Scientist: The target is a bacterial DUF5753 domain-containing protein: MVQMVIDGDTLHLRMRGIDQILALRSELSVPLAHIRAVTIRPTEAHSWFHGLRFGTNLPGVVTAGTFLTGDGLVFWDVHDPDKTIALDIEHEFYKRVIVEVEGSPEDAAAQIDAARETVLRRS

The starting nanobody, with both chains numbered sequentially, is: QVQLVESGGGLVQAGDSLRLSCAASGLTSSNYIMGWFRQAPGREREFVASISWSTGKAYGTDSVKGRFAISRDNAKNTMYLQMNSLKPEDTAVYYCAAKNYYLSPGQYPYWGQGTQVTVSS

This is the structural model for those sequences.
């Protein structure tokens, strides 16, 4: 689970507790302009969650980390796949970020959308 | 299909208040972001405020913070924009818009026809 903070034109995702150790970082920062899309409850959230918990025979150990896919690097921090968002990102180390958010994924997506609309529309 | 109809625009004096309404039909779920945009003559359309239809949590730009309030009434499928302490620079056509949570920058597929708000000195 991550805490979302928006500071000007940058989205900060702050890891909590043991996730900082598993992810080998305390924060991931993404410029809002580099976010191409935000999806709530991405389709792979349940399949990855199940595969990471049972496919390796290490249930509950892999809740955060970096994974290489055919489309690039994916950042993962999920304890509850029903509370997830996915960010599709350009010009960054990660091409996709899948994280469990505090509160509802609907609110997280709406907050990011409003912030991007403000930055991209030259207010 | 989603249809949006704005109402409540008009001519007012600086310092007045005005309440805009956006009646929505064809919403098949609560998985929408609903928003208000405005466009003044000779300017690009700009974001004003948005609301998560599922939770009612609202977001707005700093330029109208403290003066405008967005809200919803789920029973009537209606979004509102309460505009207080209006200034001449608030003069614009106000549009309501909606999109699903499948988000791309600037991609609101559903728009109303707009309602004119004119604030005289």
């Amino acid at each position: 689970m991550v805490q979302m903070v928006i500071d000007g034109d940058t989205l900060h995702l702050r890891m909590r507790g043991i996730d900082q150790i598993l992810a080998l970082r305390s924060e991931l920062s993404v410029p809002l302009a580099h976010i191409r899309a935000v999806t709530i409850r991405p389709t792979e959230a349940h399949s990855w969650f199940h595969g990471l918990r049972f496919g390796t025979n290490l249930p509950g150990v892999v809740t955060a980390g970096t994974f290489l896919t055919g489309d690039g690097l994916v950042f993962w921090d999920v304890h509850d796949p029903d509370k997830t968002i996915a960010l599709d990102i350009e010009h960054e180390f990660y091409k996709r970020v899948i994280v469990e958010v505090e509160g509802s994924p609907e609110d997280a997506a709406a907050q990011i959308d409003a912030a991007r609309e403000t930055v991209l529309r030259r207010s | 299909q989603v249809q949006l109809v704005e109402s409540g625009g008009g001519l007012v004096q600086a310092g007045d208040s005005l309440r805009l309404s956006c009646a929505a039909s064809g919403l098949t779920s609560s998985n929408y972001i609903m928003g208000w945009f405005r466009q003044a003559p000779g300017r690009e359309r700009e974001f004003v405020a948005s609301i998560s239809w599922s939770t009612g949590k609202a977001y707005g730009t700093d330029s109208v913070k403290g003066r405008f309030a967005i809200s919803r009434d789920n029973a009537k499928n209606t979004m509102y924009l309460q505009m207080n302490s209006l200034k001449p620079e608030d003069t614009a056509v106000y549009y309501c818009a909606a999109k699903n949570y499948y988000l791309s920058p600037g991609q609101y597929p559903y728009w109303g026809q707009g309602t004119q708000v004119t604030v005289s000195s």

Colleague: Every structure and binding outcome here is computed, not measured.

Scientist: The first candidate changes the binder's isoleucine 33 to valine. This CDR1 residue rests against the target's Ala110 and Asp113.

Colleague: Predicted affinity falls. Valine only grazes Ala110 and, although the binder's Tyr101 gains contacts, is probably too short to fill the space.

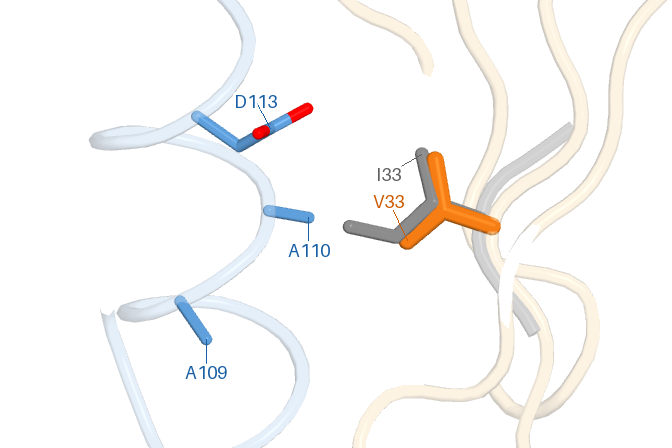
Isoleucine 33 to valine near Ala110 and Asp113, with the old side chain gray, the new one orange and target residues blue. These views use one predicted model apiece and draw its polar contacts as dashes; a bond that most other predictions lack is treated as absent in the text.

Scientist: What about tyrosine 108 to leucine, in CDR3? The tyrosine hydrogen-bonds to the target's Asp113.

Colleague: It comes out far behind in the prediction, with no reliable binding arrangement. Leucine has no hydroxyl to offer the carboxylate, which may explain it.

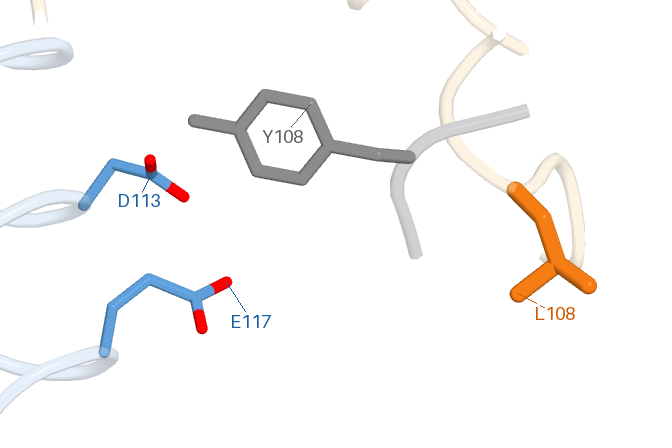
Tyrosine 108 to leucine, overlaid near target Asp113 and Glu117.

Scientist: And serine 50 to valine, in CDR2? Serine just brushes the target's Ala114.

Colleague: Predicted affinity is much lower, and the complex becomes uncertain. A branched side chain may crowd the target's helix.

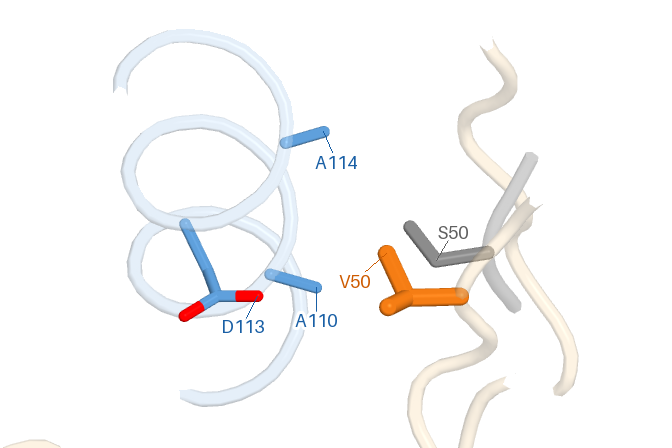
Serine 50 to valine near target Ala110, Asp113 and Ala114.

Scientist: Next come serine 54 to tyrosine and tyrosine 101 to asparagine. Ser54, in CDR2, skims the target's Glu106, while Tyr101, in CDR3, lies against Ile40 and Glu106.

Colleague: The pair falls far behind in the prediction, without a dependable placement. Added bulk at 54 or lost nonpolar packing at 101 could be responsible.

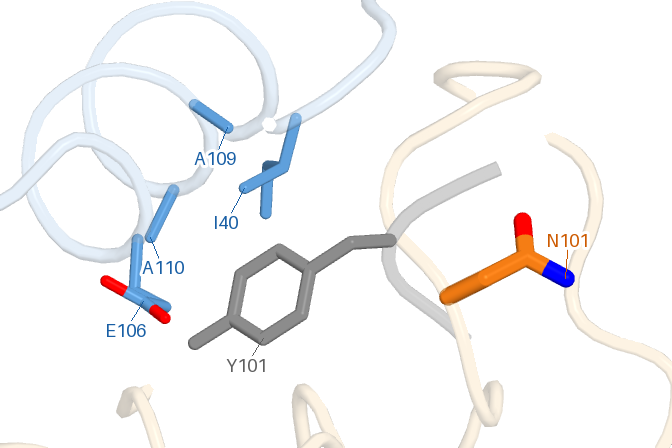
Tyrosine 101 to asparagine near target Ile40 and Glu106.

Scientist: How does tyrosine 59 to alanine fare? This CDR2 tyrosine hydrogen-bonds to the target's Asp107 backbone and covers Ala110, Gln111 and Ala114.

Colleague: Predicted affinity falls sharply, and no convincing complex emerges. A methyl group presumably replaces neither the broad ring nor its hydroxyl.

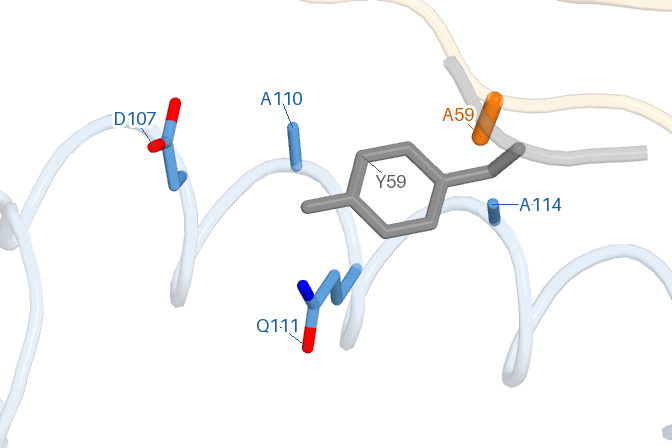
Tyrosine 59 to alanine near target Asp107, Ala110, Gln111 and Ala114.

Scientist: Take lysine 99 to valine with tyrosine 101 to leucine, both in CDR3. Lys99 forms a salt bridge with the target's Asp113, and Tyr101 meets Ile40 and Glu106.

Colleague: Predicted affinity is far lower, with the docking unresolved. Losing the charge pair is a plausible cause, but the two effects cannot be separated.

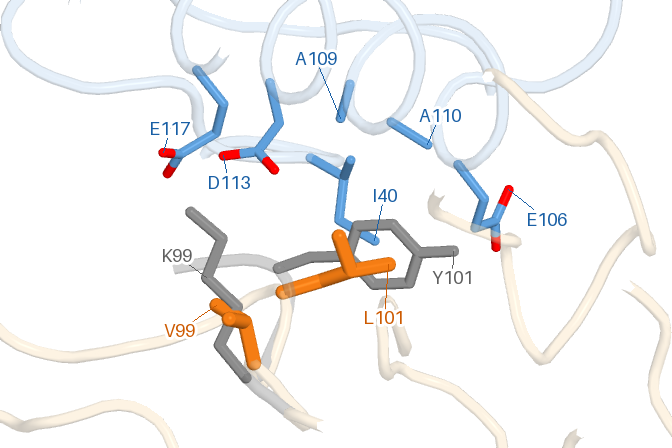
Lysine 99 to valine and tyrosine 101 to leucine, overlaid near target Ile40, Glu106 and Asp113.

Scientist: What if the substitution is tyrosine 108 to methionine, at that hydrogen bond to the target's Asp113?

Colleague: This lands far behind in the prediction, lacking a trustworthy fit. Methionine is flexible but, like leucine, has neither ring nor hydroxyl, suggesting that hydrophobicity alone is insufficient here.

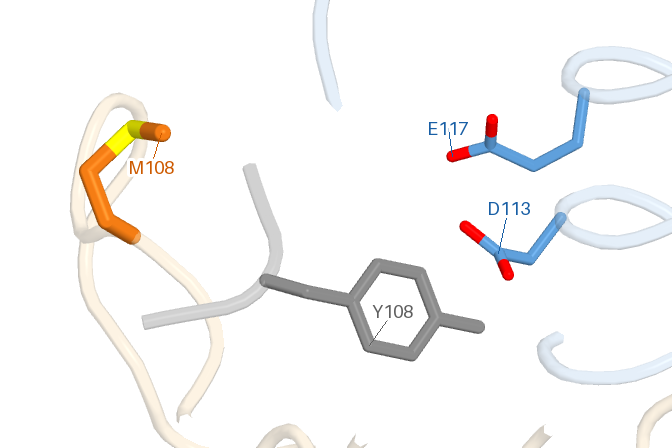
Tyrosine 108 to methionine, overlaid near target Asp113 and Glu117.

Scientist: Now leucine 103 to asparagine and serine 104 to alanine, in CDR3. Leu103 lightly touches the target's Arg36, Ala37 and Val38, and Ser104 grazes Arg36 and Arg116.

Colleague: Predicted affinity is about unchanged, so the starting design remains the baseline. Asn103 makes no lasting contact and Ala104 brushes Arg36 and Ala37. These side chains seem peripheral.

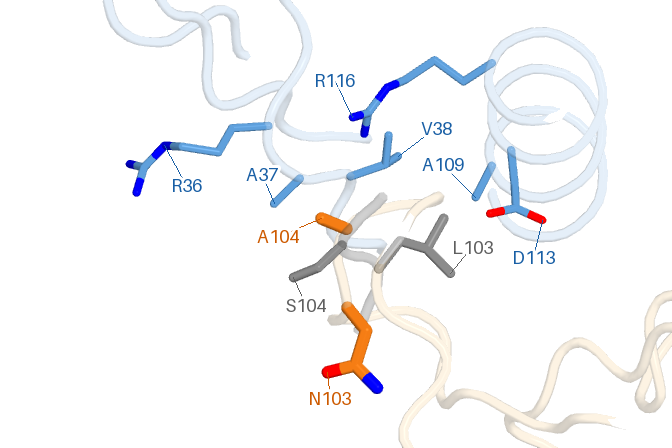
Leucine 103 to asparagine and serine 104 to alanine near target Arg36, Ala37 and Val38.

Scientist: And proline 105 to aspartate? This CDR3 proline sits against the target's Arg36, Arg116 and Leu120.

Colleague: It comes out ahead in the prediction and becomes the baseline. Asp105 only skims Arg36 and Ala37, without a salt bridge. However, the binder's Tyr101 gains a backbone-to-backbone hydrogen bond with Ile40 and a hydrogen bond to Glu106's backbone, while the binder's Glu46 meets Arg121. Removing proline's rigid ring may let the loop settle differently.

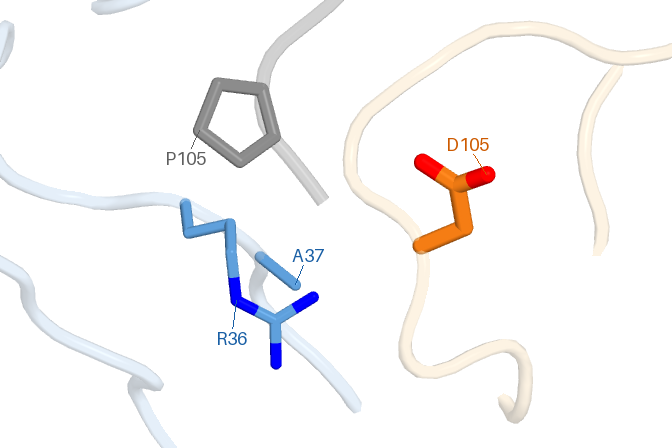
Proline 105 to aspartate, overlaid near target Arg36 and Ala37.

Scientist: What does tyrosine 59 to leucine do, where the ring covers the target's Ala110, Gln111 and Ala114 and the hydroxyl reaches Asp107's backbone?

Colleague: Predicted affinity falls steeply, leaving the binder's position uncertain. Together with the alanine result, this suggests the site needs tyrosine's flat ring, its hydroxyl or both.

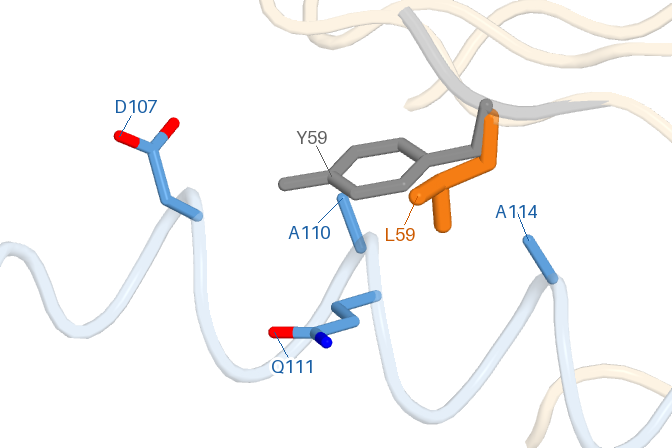
Tyrosine 59 to leucine, overlaid near target Asp107, Ala110, Gln111 and Ala114.

Scientist: Consider serine 52 to tyrosine with tyrosine 101 to aspartate. Ser52, in CDR2, grazes the target's Glu106, Asp107 and Ala110. Tyr101 has its two hydrogen bonds and rests on Ile40, Glu106 and Ala109.

Colleague: The candidate is far behind in the prediction, with no credible complex. Tyr52 may be too large, Asp101 may repel Glu106, or both.

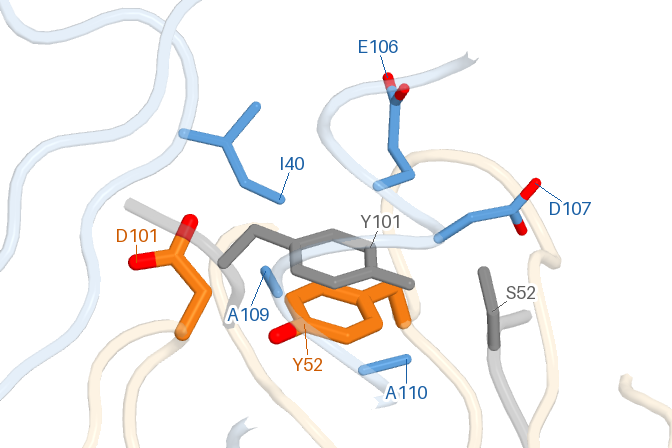
Serine 52 to tyrosine and tyrosine 101 to aspartate near target Ile40, Glu106 and Asp107.

Scientist: How about threonine 55 to asparagine, in CDR2? Threonine both hydrogen-bonds to the target's Asp107 and presses against it.

Colleague: Predicted affinity is lower. Asparagine keeps the bond but loses the packing. The binder's Tyr101 also loses its bond to Glu106, and Tyr108 its packing against Asp113. Threonine's compact branch probably helps seat the binder.

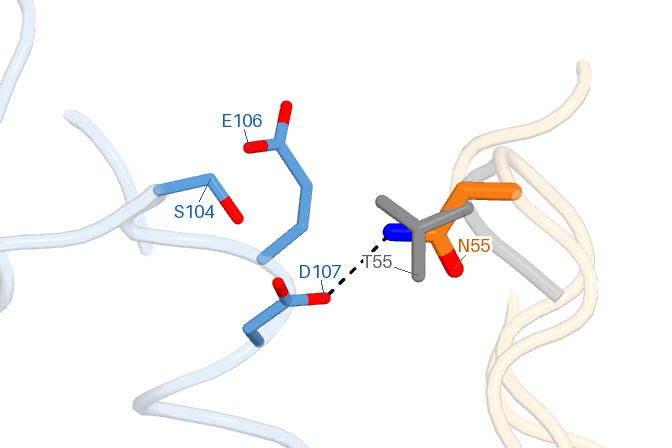
Threonine 55 to asparagine near target Ser104, Glu106 and Asp107.

Scientist: And serine 54 to aspartate, at that light contact with the target's Glu106?

Colleague: This one comes out behind in the prediction. Aspartate lies against Glu106, bringing together two negative charges that likely repel.

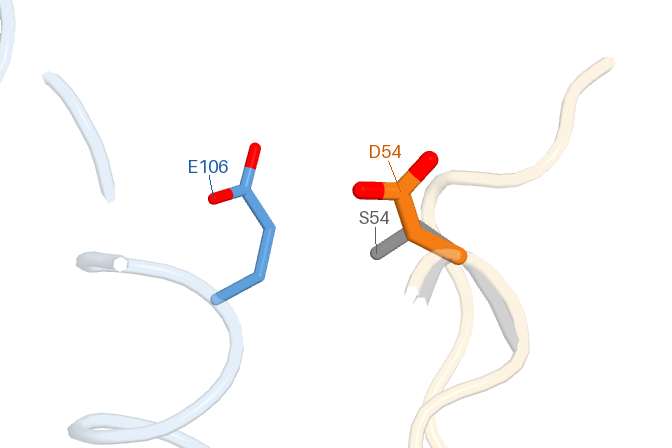
Serine 54 to aspartate beside target Glu106.

Scientist: What about tyrosine 101 to methionine? The tyrosine hydrogen-bonds to the backbones of the target's Ile40 and Glu106, packing against both and Ala109.

Colleague: Predicted affinity rises, and methionine joins the baseline. It keeps the Ile40 backbone bond and packs against Ile40 and Glu106, but gives up the Glu106 bond and Ala109 packing. The binder's Asn31 now reaches Ile40, while its Glu46 leaves Arg121. A flexible nonpolar chain may fit better, though the contacts don't clearly explain the gain.

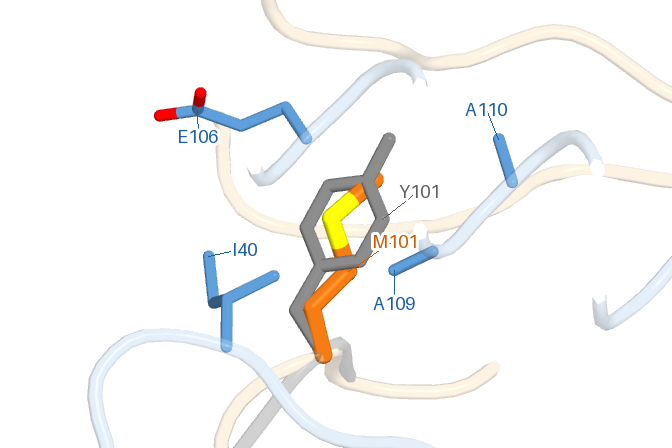
Tyrosine 101 to methionine near target Ile40, Glu106 and Ala109.

Scientist: Next are lysine 99 to alanine and glycine 106 to glutamate, in CDR3. Lys99 pairs with the target's Asp113, close to the like-charged Arg116, and Gly106's backbone hydrogen-bonds to Arg116.

Colleague: Predicted affinity is much lower, with no dependable arrangement. The salt bridge is again removed, but replacing glycine could also strain the loop.

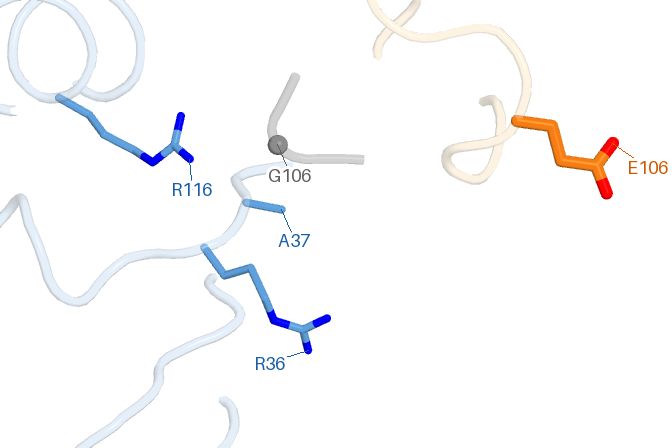
Glycine 106 to glutamate, overlaid near target Arg36, Ala37 and Arg116.

Scientist: And isoleucine 33 to glutamate, against the target's Ala110 and Asp113?

Colleague: It ends up far behind in the prediction, and the docking is uncertain. Burying a negative charge beside Asp113 is probably costlier than valine's loss of reach.

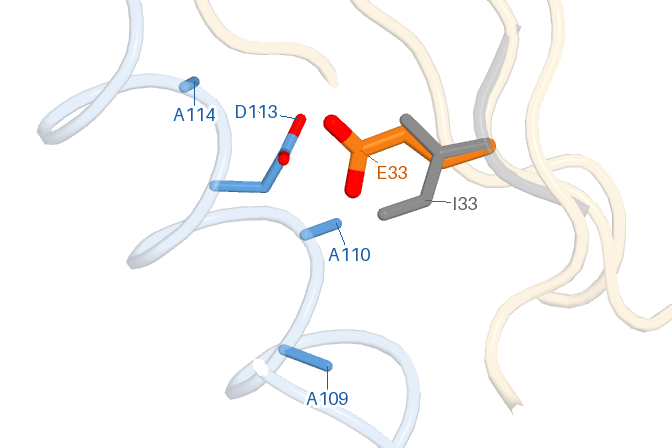
Isoleucine 33 to glutamate, overlaid near target Ala110 and Asp113.

Scientist: What of serine 52 to alanine with serine 104 to alanine? Ser52 brushes the target's Glu106, Asp107 and Ala110, and Ser104 now skims Ala37, Thr39 and Asp88.

Colleague: Predicted affinity is higher, so both enter the baseline. The alanines keep the same light contacts, which leaves the gain unexplained. Shedding hydroxyls with no target partner might help, but neither substitution can be credited alone.

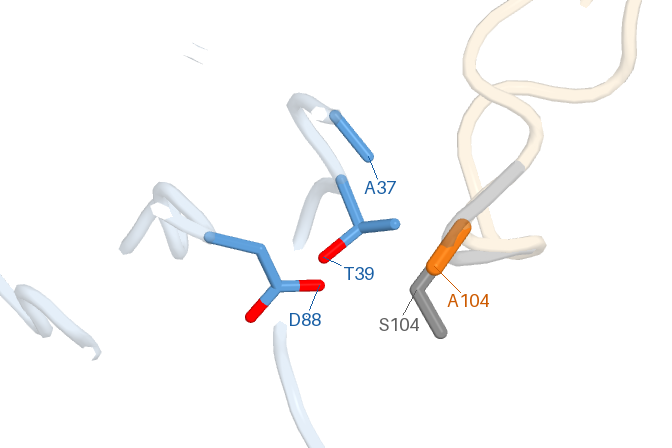
Serine 104 to alanine near target Ala37, Thr39 and Asp88.

Scientist: Then alanine 52 to asparagine, beside the target's Glu106, Asp107 and Ala110?

Colleague: Predicted affinity falls a long way. Asparagine gains a hydrogen bond to Asp107, but the binder's Lys57 stops packing there and its Tyr102 loses a hydrogen bond to Arg41. The larger side chain may displace its neighbors.

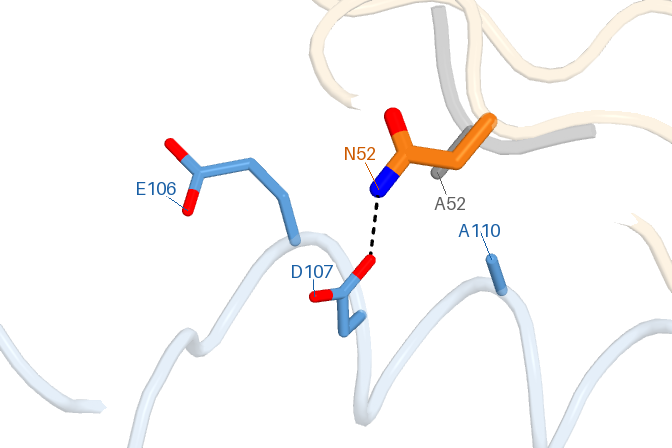
Alanine 52 to asparagine near target Glu106, Asp107 and Ala110.

Scientist: Which design is best overall?

Colleague: The one combining proline 105 to aspartate, tyrosine 101 to methionine, serine 52 to alanine and serine 104 to alanine. It is far ahead of the start in the prediction, with a confidently modelled interface: QVQLVESGGGLVQAGDSLRLSCAASGLTSSNYIMGWFRQAPGREREFVASIAWSTGKAYGTDSVKGRFAISRDNAKNTMYLQMNSLKPEDTAVYYCAAKNMYLADGQYPYWGQGTQVTVSS

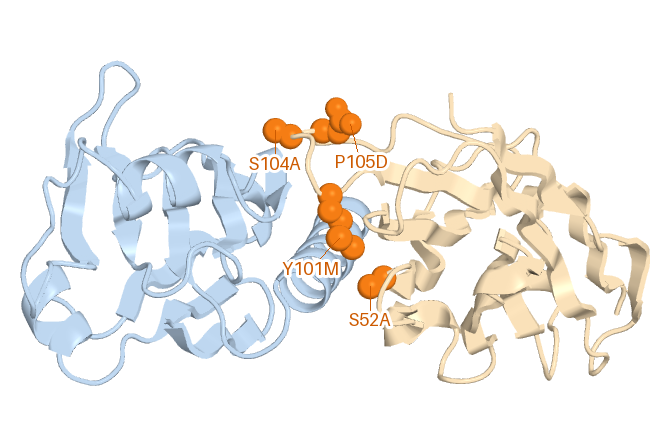
The final complex, with the target pale blue, the binder pale orange and side chains that differ from the start as orange spheres.

Scientist: So what does this target want from a binder?

Colleague: The predictions favor close coverage of its acidic helix, from Glu106 to Glu117. The binder's Ile33 and Tyr59 cover the alanines there, with framework Phe37 and Phe47 against Glu117. Lys99's positive charge and Tyr108's hydroxyl engage Asp113, while Thr55 and Tyr59 hydrogen-bond to Asp107.

Beside the helix, they favor flexible, nonpolar methionine at binder position 101 against the target's Ile40, with Tyr102 bonding to Arg41 and Gly106's backbone to Arg116. Aspartate is preferred to proline at 105, and positions 50 and 52 appear to need small side chains.

They disfavor negative charge at 33 or 54, aliphatic replacements for Tyr59 or Tyr108, and adding a hydrogen bond at the cost of neighboring contacts.